A methionine in a loop of the target, a glucose/sorbosone dehydrogenase domain-containing protein from Hyphomicrobiales, marked one side of the site studied here. Beside it lay a stretch of β-strands with both nonpolar and charged side chains, and another loop carrying a tyrosine. The binder was an 86-residue helical minibinder with an acidic N-terminal tail. All structures and changes in binding described here were computed, and none was measured.

Target sequence: MRPLAGILGTAWLAFAAGCGTAEARAIRCLFTEPSAILIWRPAARSLTIEDPVTDYPNVRRETVRPVTARRLARGRIDLVAPDGRVLLQLTRDGRGSDGMSDRRYPYSAGNPREQNRDGGCFPVS

Starting binder sequence: DDDEDEEDEDEEPLDQQAYQQLMQEFQQFMQQQLQQNPGGPSPAQNRAFDQFMQRFRDGFSGRHYDVLWVVLRQKYRQALRRARQQ

Computed backbone of the complex, before any changes:
């Protein structure tokens, strides 16, 4: 009894790609001390890392692609580089801060390479 | 060929007039904060910086605004720390 031959032709064409695009908005993360701006583009599977300070007004940029979004419990997402390092940690908890003010961001964020846990992220167009 | 991801889709040029106005007003803002509380940065001074920057939000695209926010925050914090140490 092999029941699968007629059904699967339509369903899988529908969308391996679809679930990524619902989260296609870029998410921009601001860090201070040390300063960095990280931009995650889920649809492109990329993370752009900006250093806005060292050569200001030239903003140095590096894009890592692909990044793997490792989803964990309670809205935690780790963005993992091809070499296995975690480049950005986001938590969808509404508790993001810049570490120095009462302002809150939709995501709290960590930048493990700089040992900075006081970032905040928000979606951008 | 992998440098296409280096560019952002909203790569607008920086508005030089808005930038010069921001920098002029930032210098005045920073001097006011240093006169009021040289021992910062306090939570109130961080909030004042955020309110100051919000007045300029519409003068810049989101990318330029976020860059300027990070840069000016670092300058602000460094100036307040330097004044605290005398």
């Amino acid at each position: 009894m092999r029941p699968l031959a007629g059904i699967l032709g339509t369903a899988w064409l529908a969308f391996a790609a679809g679930c990524g695009t619902a989260e296609a908005r870029a998410i921009r993360c601001l860090f201070t001390e040390p300063s960095a701006i990280l931009i995650w583009r889920p649809a492109a599977r990329s993370l752009t890392i900006e250093d806005p300070v060292t050569d200001y007004p030239n903003v140095r940029r590096e894009t890592v692609r692909p990044v793997t979004a490792r989803r964990l419990a309670r809205g935690r997402i780790d963005l993992v580089a091809p070499d296995g390092r975690v480049l950005l940690q986001l938590t969808r908890d509404g508790r993001g801060s810049d570490g120095m003010s009462d302002r809150r961001y939709p995501y709290s964020a960590g930048n493990p390479r700089e040992q900075n846990r006081d970032g905040g992220c928000f979606p951008v167009s | 060929d992998d440098d296409e991801d280096e560019e952002d889709e909203d790569e607008e040029p920086l508005d030089q007039q808005a930038y010069q106005q921001l920098m002029q007003e930032f210098q005045q803002f920073m001097q006011q904060q240093l006169q009021q509380n040289p021992g910062g940065p306090s939570p109130a001074q961080n909030r004042a910086f955020d309110q100051f920057m919000q007045r300029f939000r519409d003068g810049f695209s989101g990318r330029h605004y976020d860059v300027l926010w990070v840069v000016l925050r670092q300058k602000y914090r460094q100036a307040l720390r330097r004044a605290r140490q005398q």

In the starting model, the binder's third helix lay across the strands, reaching from target R28 and E50 to target T32 and E33. Its first helix touched target Y56, and its second touched target M100. Each candidate was made from the working design, the best ranked so far, and compared with it.

The first candidate carried E11->D, at a tail position where the binder's glutamate had no persistent contact with the target. Predicted affinity was essentially unchanged, and the substitution was not kept. The aspartate found no steady partner either, as might be expected of a shorter side chain with the same charge.

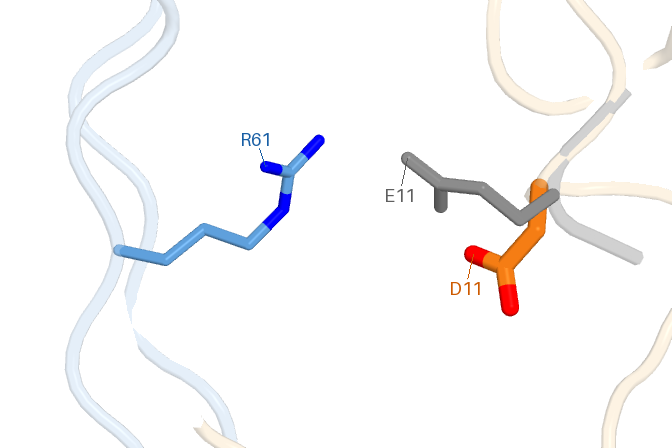
Binder E11->D near target R61, with the old side chain in gray, the new one in orange and target residues in blue. These views use one predicted model apiece and draw its polar contacts as dashes; the text counts only contacts that most of the models share.

D5->A and L68->P were made together. Binder D5, in the tail, had formed a salt bridge with target R65, while L68, in the third helix, had rested against target Y56. The candidate ranked lower and was dropped. It could not be placed on the target with confidence. Alanine cannot form the salt bridge and proline tends to disrupt a helix, so either could have been responsible.

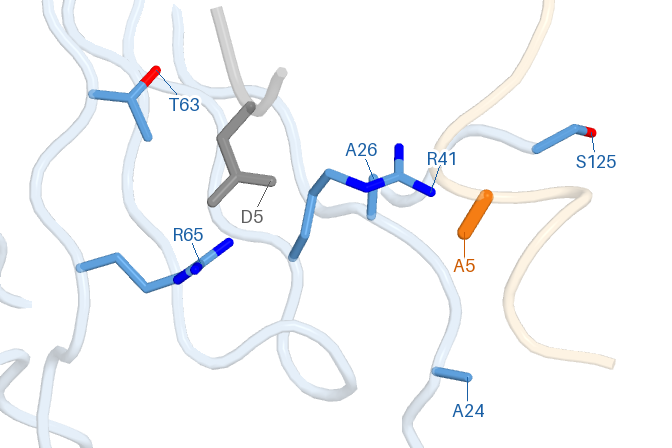
Binder D5->A, with the variant laid onto the earlier design's pose, near target residues including R41, T63 and R65.

R73->Y replaced a third-helix arginine that lay against target T32 and M100. Predicted affinity rose sharply, and this became the working design. The tyrosine touched the same residues, and its flat, uncharged ring probably suited the methionine and the threonine methyl group better than a flexible cation had. Elsewhere, binder D50 gained a salt bridge with target R103, and binder L14 and Y19 made new contacts with target Y56, while some third-helix contacts with target L30, P52 and V53 lapsed.

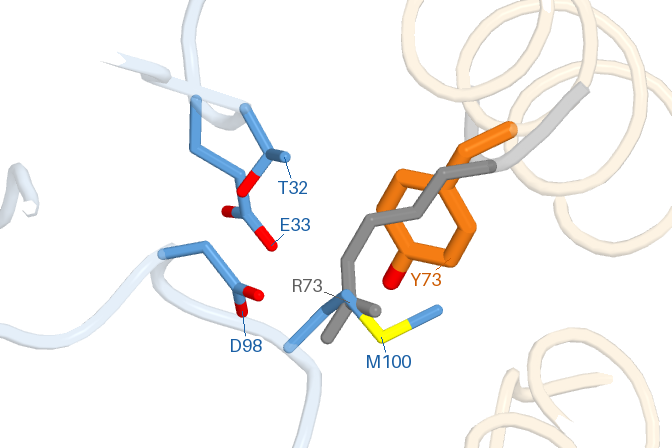
Binder R73->Y with target T32, E33, D98 and M100.

D50->Q altered the second-helix aspartate now paired with target R103. The substitution was predicted to be severely damaging and was rejected. Glutamine touched target S101 and hydrogen-bonded to the backbone of target D102, but the salt bridge was gone, as were hydrogen bonds from binder Y19 and H64 to target Y56. A neutral amide was apparently a poor replacement for a negative charge facing the arginine.

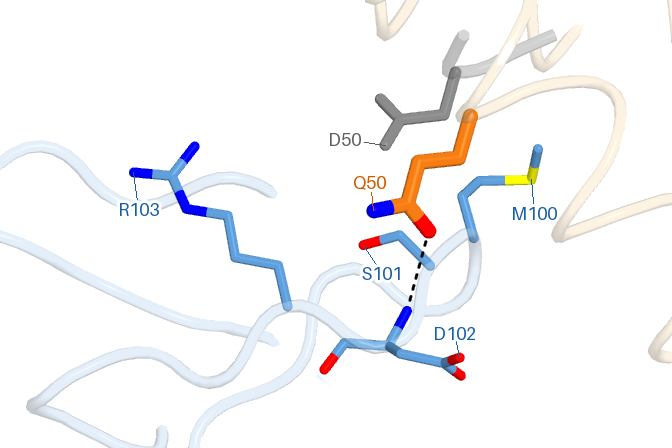
Binder D50->Q with target M100, S101, D102 and R103.

Also in the second helix, N46->K changed a residue that lay against target M100. The candidate ranked about level with the working design, which stayed in place. Lysine preserved the contact, presumably through the hydrocarbon part of its side chain, and its charge found no partner.

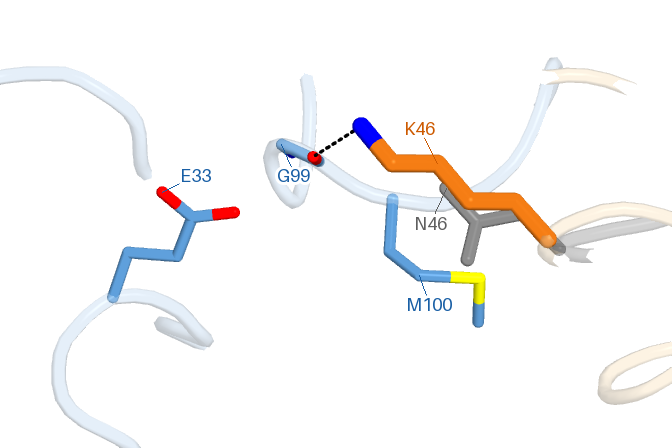
Binder N46->K with target E33, G99 and M100.

L68->F exchanged the leucine resting on target Y56 for an aromatic residue. Predicted affinity fell steeply, and leucine was retained. Phenylalanine still touched the tyrosine, but binder Y19 lost its hydrogen bond to that residue's backbone. The larger, stiffer side chain may have fitted poorly where the first and third helices met the target, although the contacts alone did not explain so large a loss.

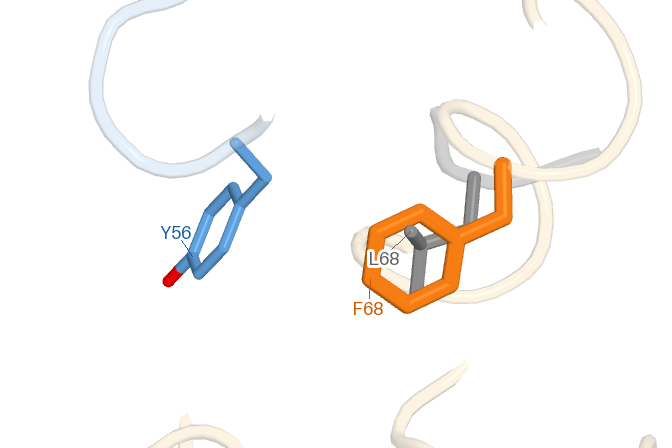
Binder L68->F with target Y56.

The next candidate combined D10->E with R63->Y. Binder D10, in the tail, had no lasting contact. R63, in the third helix, had formed a salt bridge with target E50 but sat close to the like charge of target R61. Predicted affinity was higher, and both substitutions were carried forward. E10 remained without a steady partner, whereas Y63 lay against target R28 and E50 and hydrogen-bonded to target E50 and R61. The third helix also recovered contacts with target L30, P52 and V53, though several with target Y56 were lost. Removing a positive charge from between target arginines was a plausible explanation, but neither substitution was tested alone.

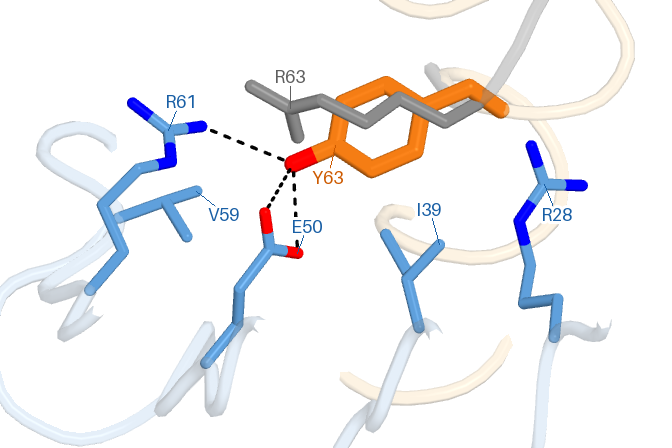
Binder R63->Y with target R28, I39, E50, V59 and R61.

G62->T and V70->W were introduced together in the third helix. Binder G62 had only grazed target R28, while V70 had been seated among target S35, I37 and P52. This candidate ranked far lower and was discarded. The prediction gave no reliable binding arrangement. Tryptophan may have been too large for the space that valine filled, although a contribution from the β-branched threonine, which is not ideal in a helix, could not be excluded.

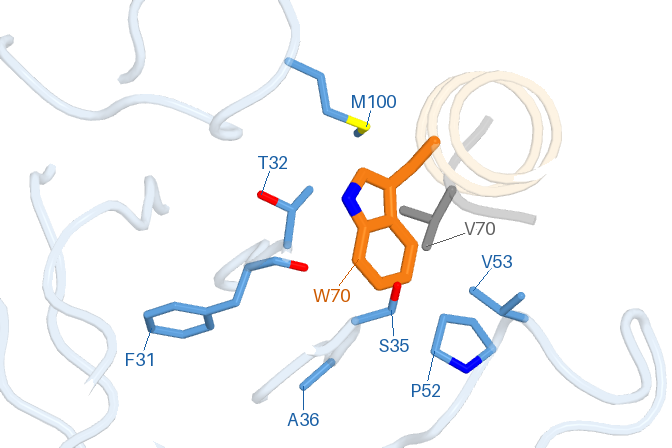
Binder V70->W with target residues including T32, S35, P52, V53 and M100.

W69->S removed a large third-helix side chain that had touched target T32, D98 and M100. The substitution was predicted to be advantageous and entered the working design. Serine kept only the contact with the methionine, and the binder shifted on the target. Binder N46 now hydrogen-bonded to the backbone of target G99, binder D50 touched target S101, and binder V70 reached target M100. The tryptophan had probably held this target loop away from a closer fit with the second and third helices.

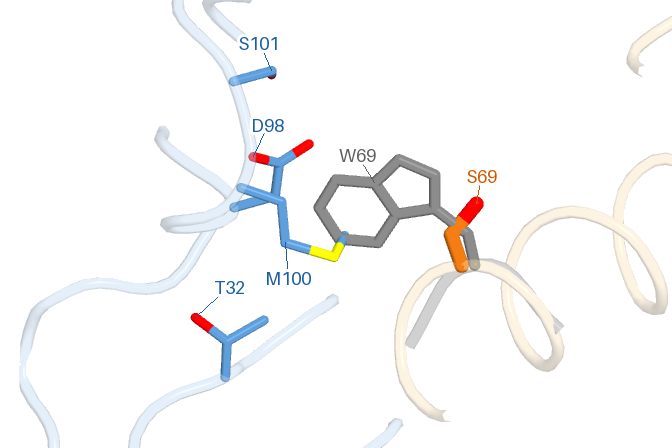
Binder W69->S with target T32, D98, M100 and S101.

E11->N removed the charge from a tail residue that still lacked a regular partner. There was no appreciable change in predicted affinity, and glutamate was kept. Asparagine made no steady contact. The neighboring binder E10 formed a salt bridge with target R41 but also approached the like charge of target E50, effects that may have offset each other.

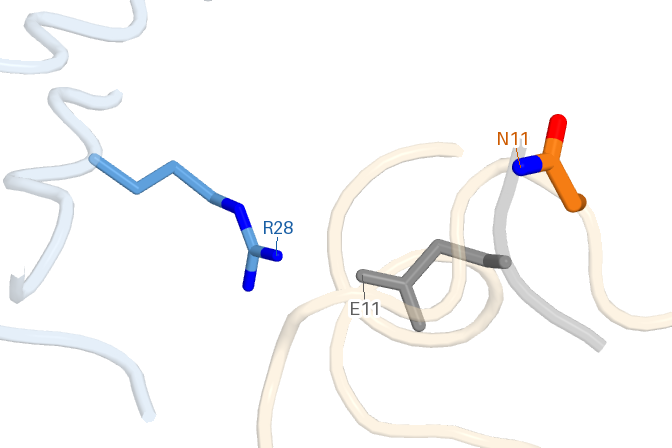
Binder E11->N near target R28.

V67->Q placed a polar side chain where a third-helix valine had touched target I37 and Y56. It was predicted to be tolerated, without a gain, and was not adopted. Glutamine lay against target I37 and P52 and hydrogen-bonded to target E50, while binder Y63 lost contact with target R28. The position seemed to border both nonpolar and charged surface, allowing one kind of contact to be traded for another.

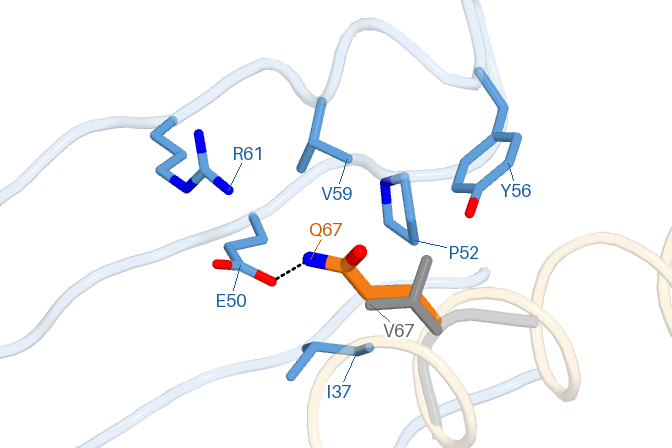
Binder V67->Q with target I37, E50, P52, Y56, V59 and R61.

V67->Q was then paired with V70->I. Binder V67 had touched target I37 and Y56, and V70 had touched target S35, I37, P52 and M100. The pair left the ranking about where it was, and both valines stayed. Glutamine behaved as before, and isoleucine reached target L30 while losing target P52. Binder N46, F49 and Y73 lost contacts with target G99, M100 and T32, respectively, so the interface appeared to have been rearranged with no net benefit.

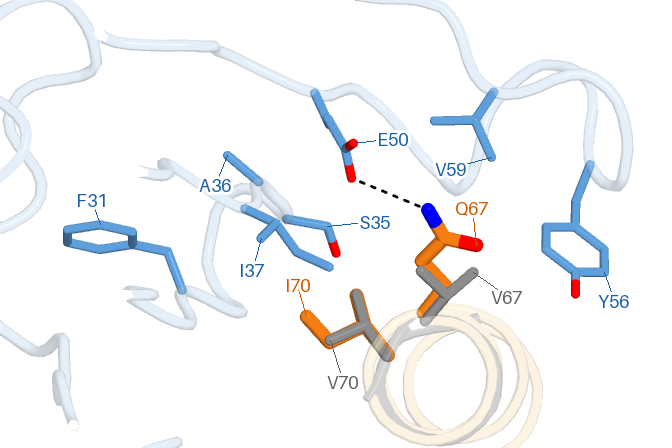
Binder V70->I and V67->Q with target residues including S35, I37, E50 and Y56.

V71->P changed the third-helix valine that lay against target P52, V53 and Y56. Predicted affinity was lower, and the working design was left as it was. Proline touched the same residues, but binder V67 and L68 lost target Y56, and binder N46 lost its hydrogen bond to target G99. New contacts from binder Y19 and K75 to target Y56 evidently did not compensate. Proline lacks the amide hydrogen needed for helical bonding and probably distorted the preceding turn.

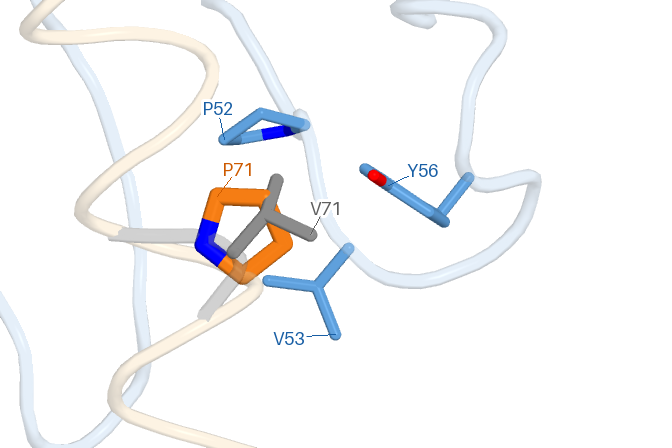
Binder V71->P with target P52, V53 and Y56.

V70->I was also tested alone, at the valine nestled among target S35, I37, P52 and M100. Predicted affinity held roughly steady, and the substitution was not taken forward. Isoleucine again exchanged target P52 for target L30, and neighboring contacts were both gained and lost. There seemed to be room for an extra carbon, but no advantage in adding it.

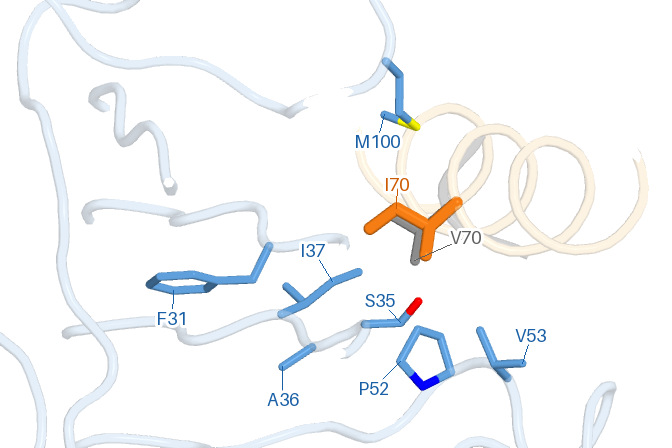
Binder V70->I with target residues including S35, I37, P52 and M100.

Farther along the third helix, R77->Y replaced an arginine that formed a salt bridge with target E33. The candidate ranked much the same, so arginine remained. Tyrosine lay against the glutamate, suggesting that the salt bridge at this edge of the interface was worth about as much as contact with a ring.

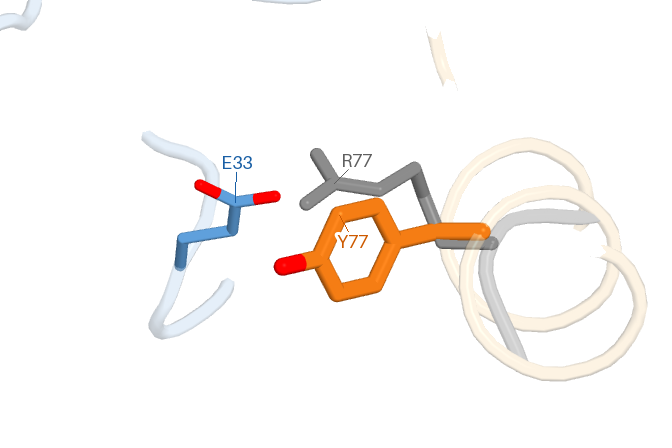
Binder R77->Y with target E33.

D3->N neutralized a residue near the binder's N-terminus that had no stable contact with the target. The substitution was predicted to be neutral and was set aside. Asparagine likewise made no lasting contact, consistent with this end of the tail contributing little. Binder V70 lost contact with target I37, a distant change with no evident cause.

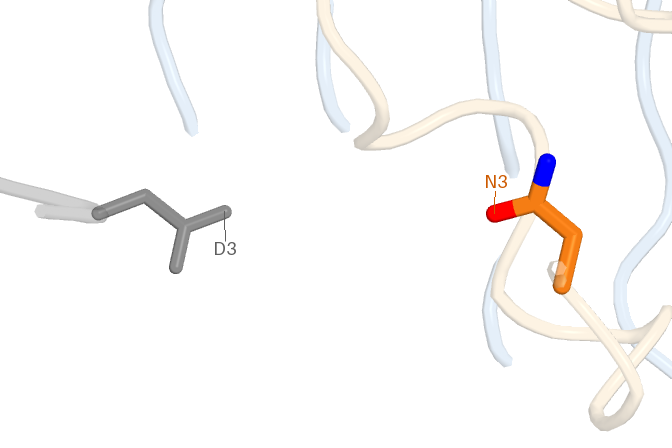
Binder D3->N, with the old binder laid onto the new pose and no target residue close enough to be drawn.

Y63->W enlarged the third-helix ring that lay against target R28 and E50 and hydrogen-bonded to target E50 and R61. Predicted affinity neither rose nor fell appreciably, and tyrosine was retained. Tryptophan kept the interactions with target R28 and E50 and reached target V59, but lost the hydrogen bond to target R61. Binder E9 also gained a salt bridge with target R28. Either uncharged aromatic residue appeared to suit the position, so the bond to the arginine was probably dispensable.

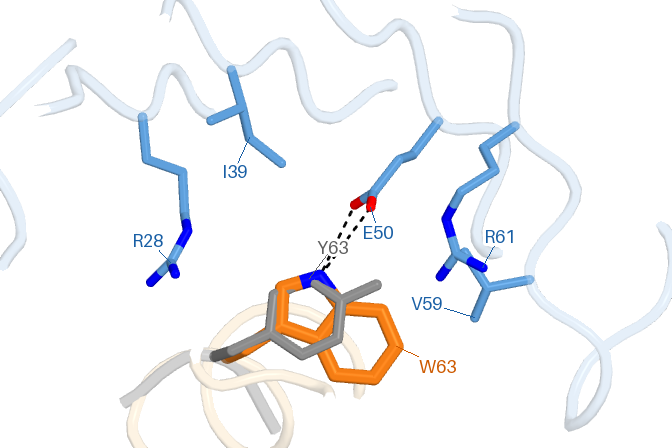
Binder Y63->W with target R28, I39, E50, V59 and R61.

The best design overall was the one reached with W69->S, which also carried R73->Y, D10->E and R63->Y. It ranked far higher than the starting binder, and its interface was predicted with confidence.

Final binder sequence: DDDEDEEDEEEEPLDQQAYQQLMQEFQQFMQQQLQQNPGGPSPAQNRAFDQFMQRFRDGFSGYHYDVLSVVLYQKYRQALRRARQQ

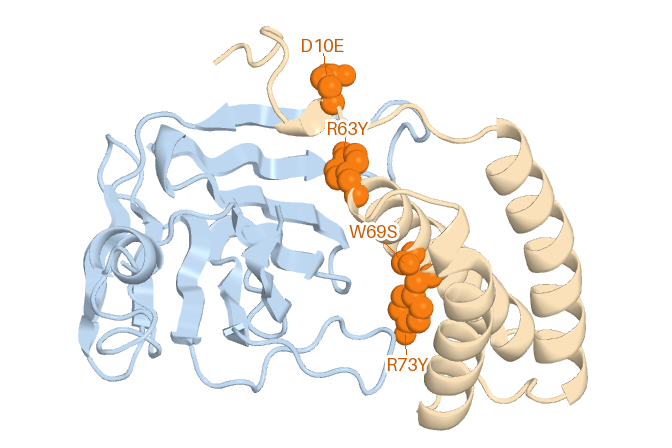
The whole final complex, with the target in pale blue, the binder in pale orange and the side chains that differ from the start as orange spheres.

Taken together, the predictions favored a binder that fitted closely around target M100 and its loop. This meant tyrosine at binder position 73, against target T32 and M100 and hydrogen-bonded to the backbone of target G99 in the final model, and a small residue such as serine at position 69. They also favored a negative charge at binder position 50, facing target R103. Among target R28, E50 and R61, an uncharged aromatic residue at binder position 63 appeared preferable to arginine, although that change was only made alongside another.

Across target I37, P52, V53 and Y56, the predictions favored modest aliphatic side chains on an intact helix: leucine at binder position 68, valine or isoleucine at 70 and valine at 71. Binder positions 46, 67 and 77 tolerated the alternatives tried, as did tail positions 3 and 11. The changes to avoid, according to the predictions, were loss of the charge at binder position 50, phenylalanine at 68 and proline at 71. Proline at 68 and tryptophan at 70 were also suspect, though each was tested only as part of a pair.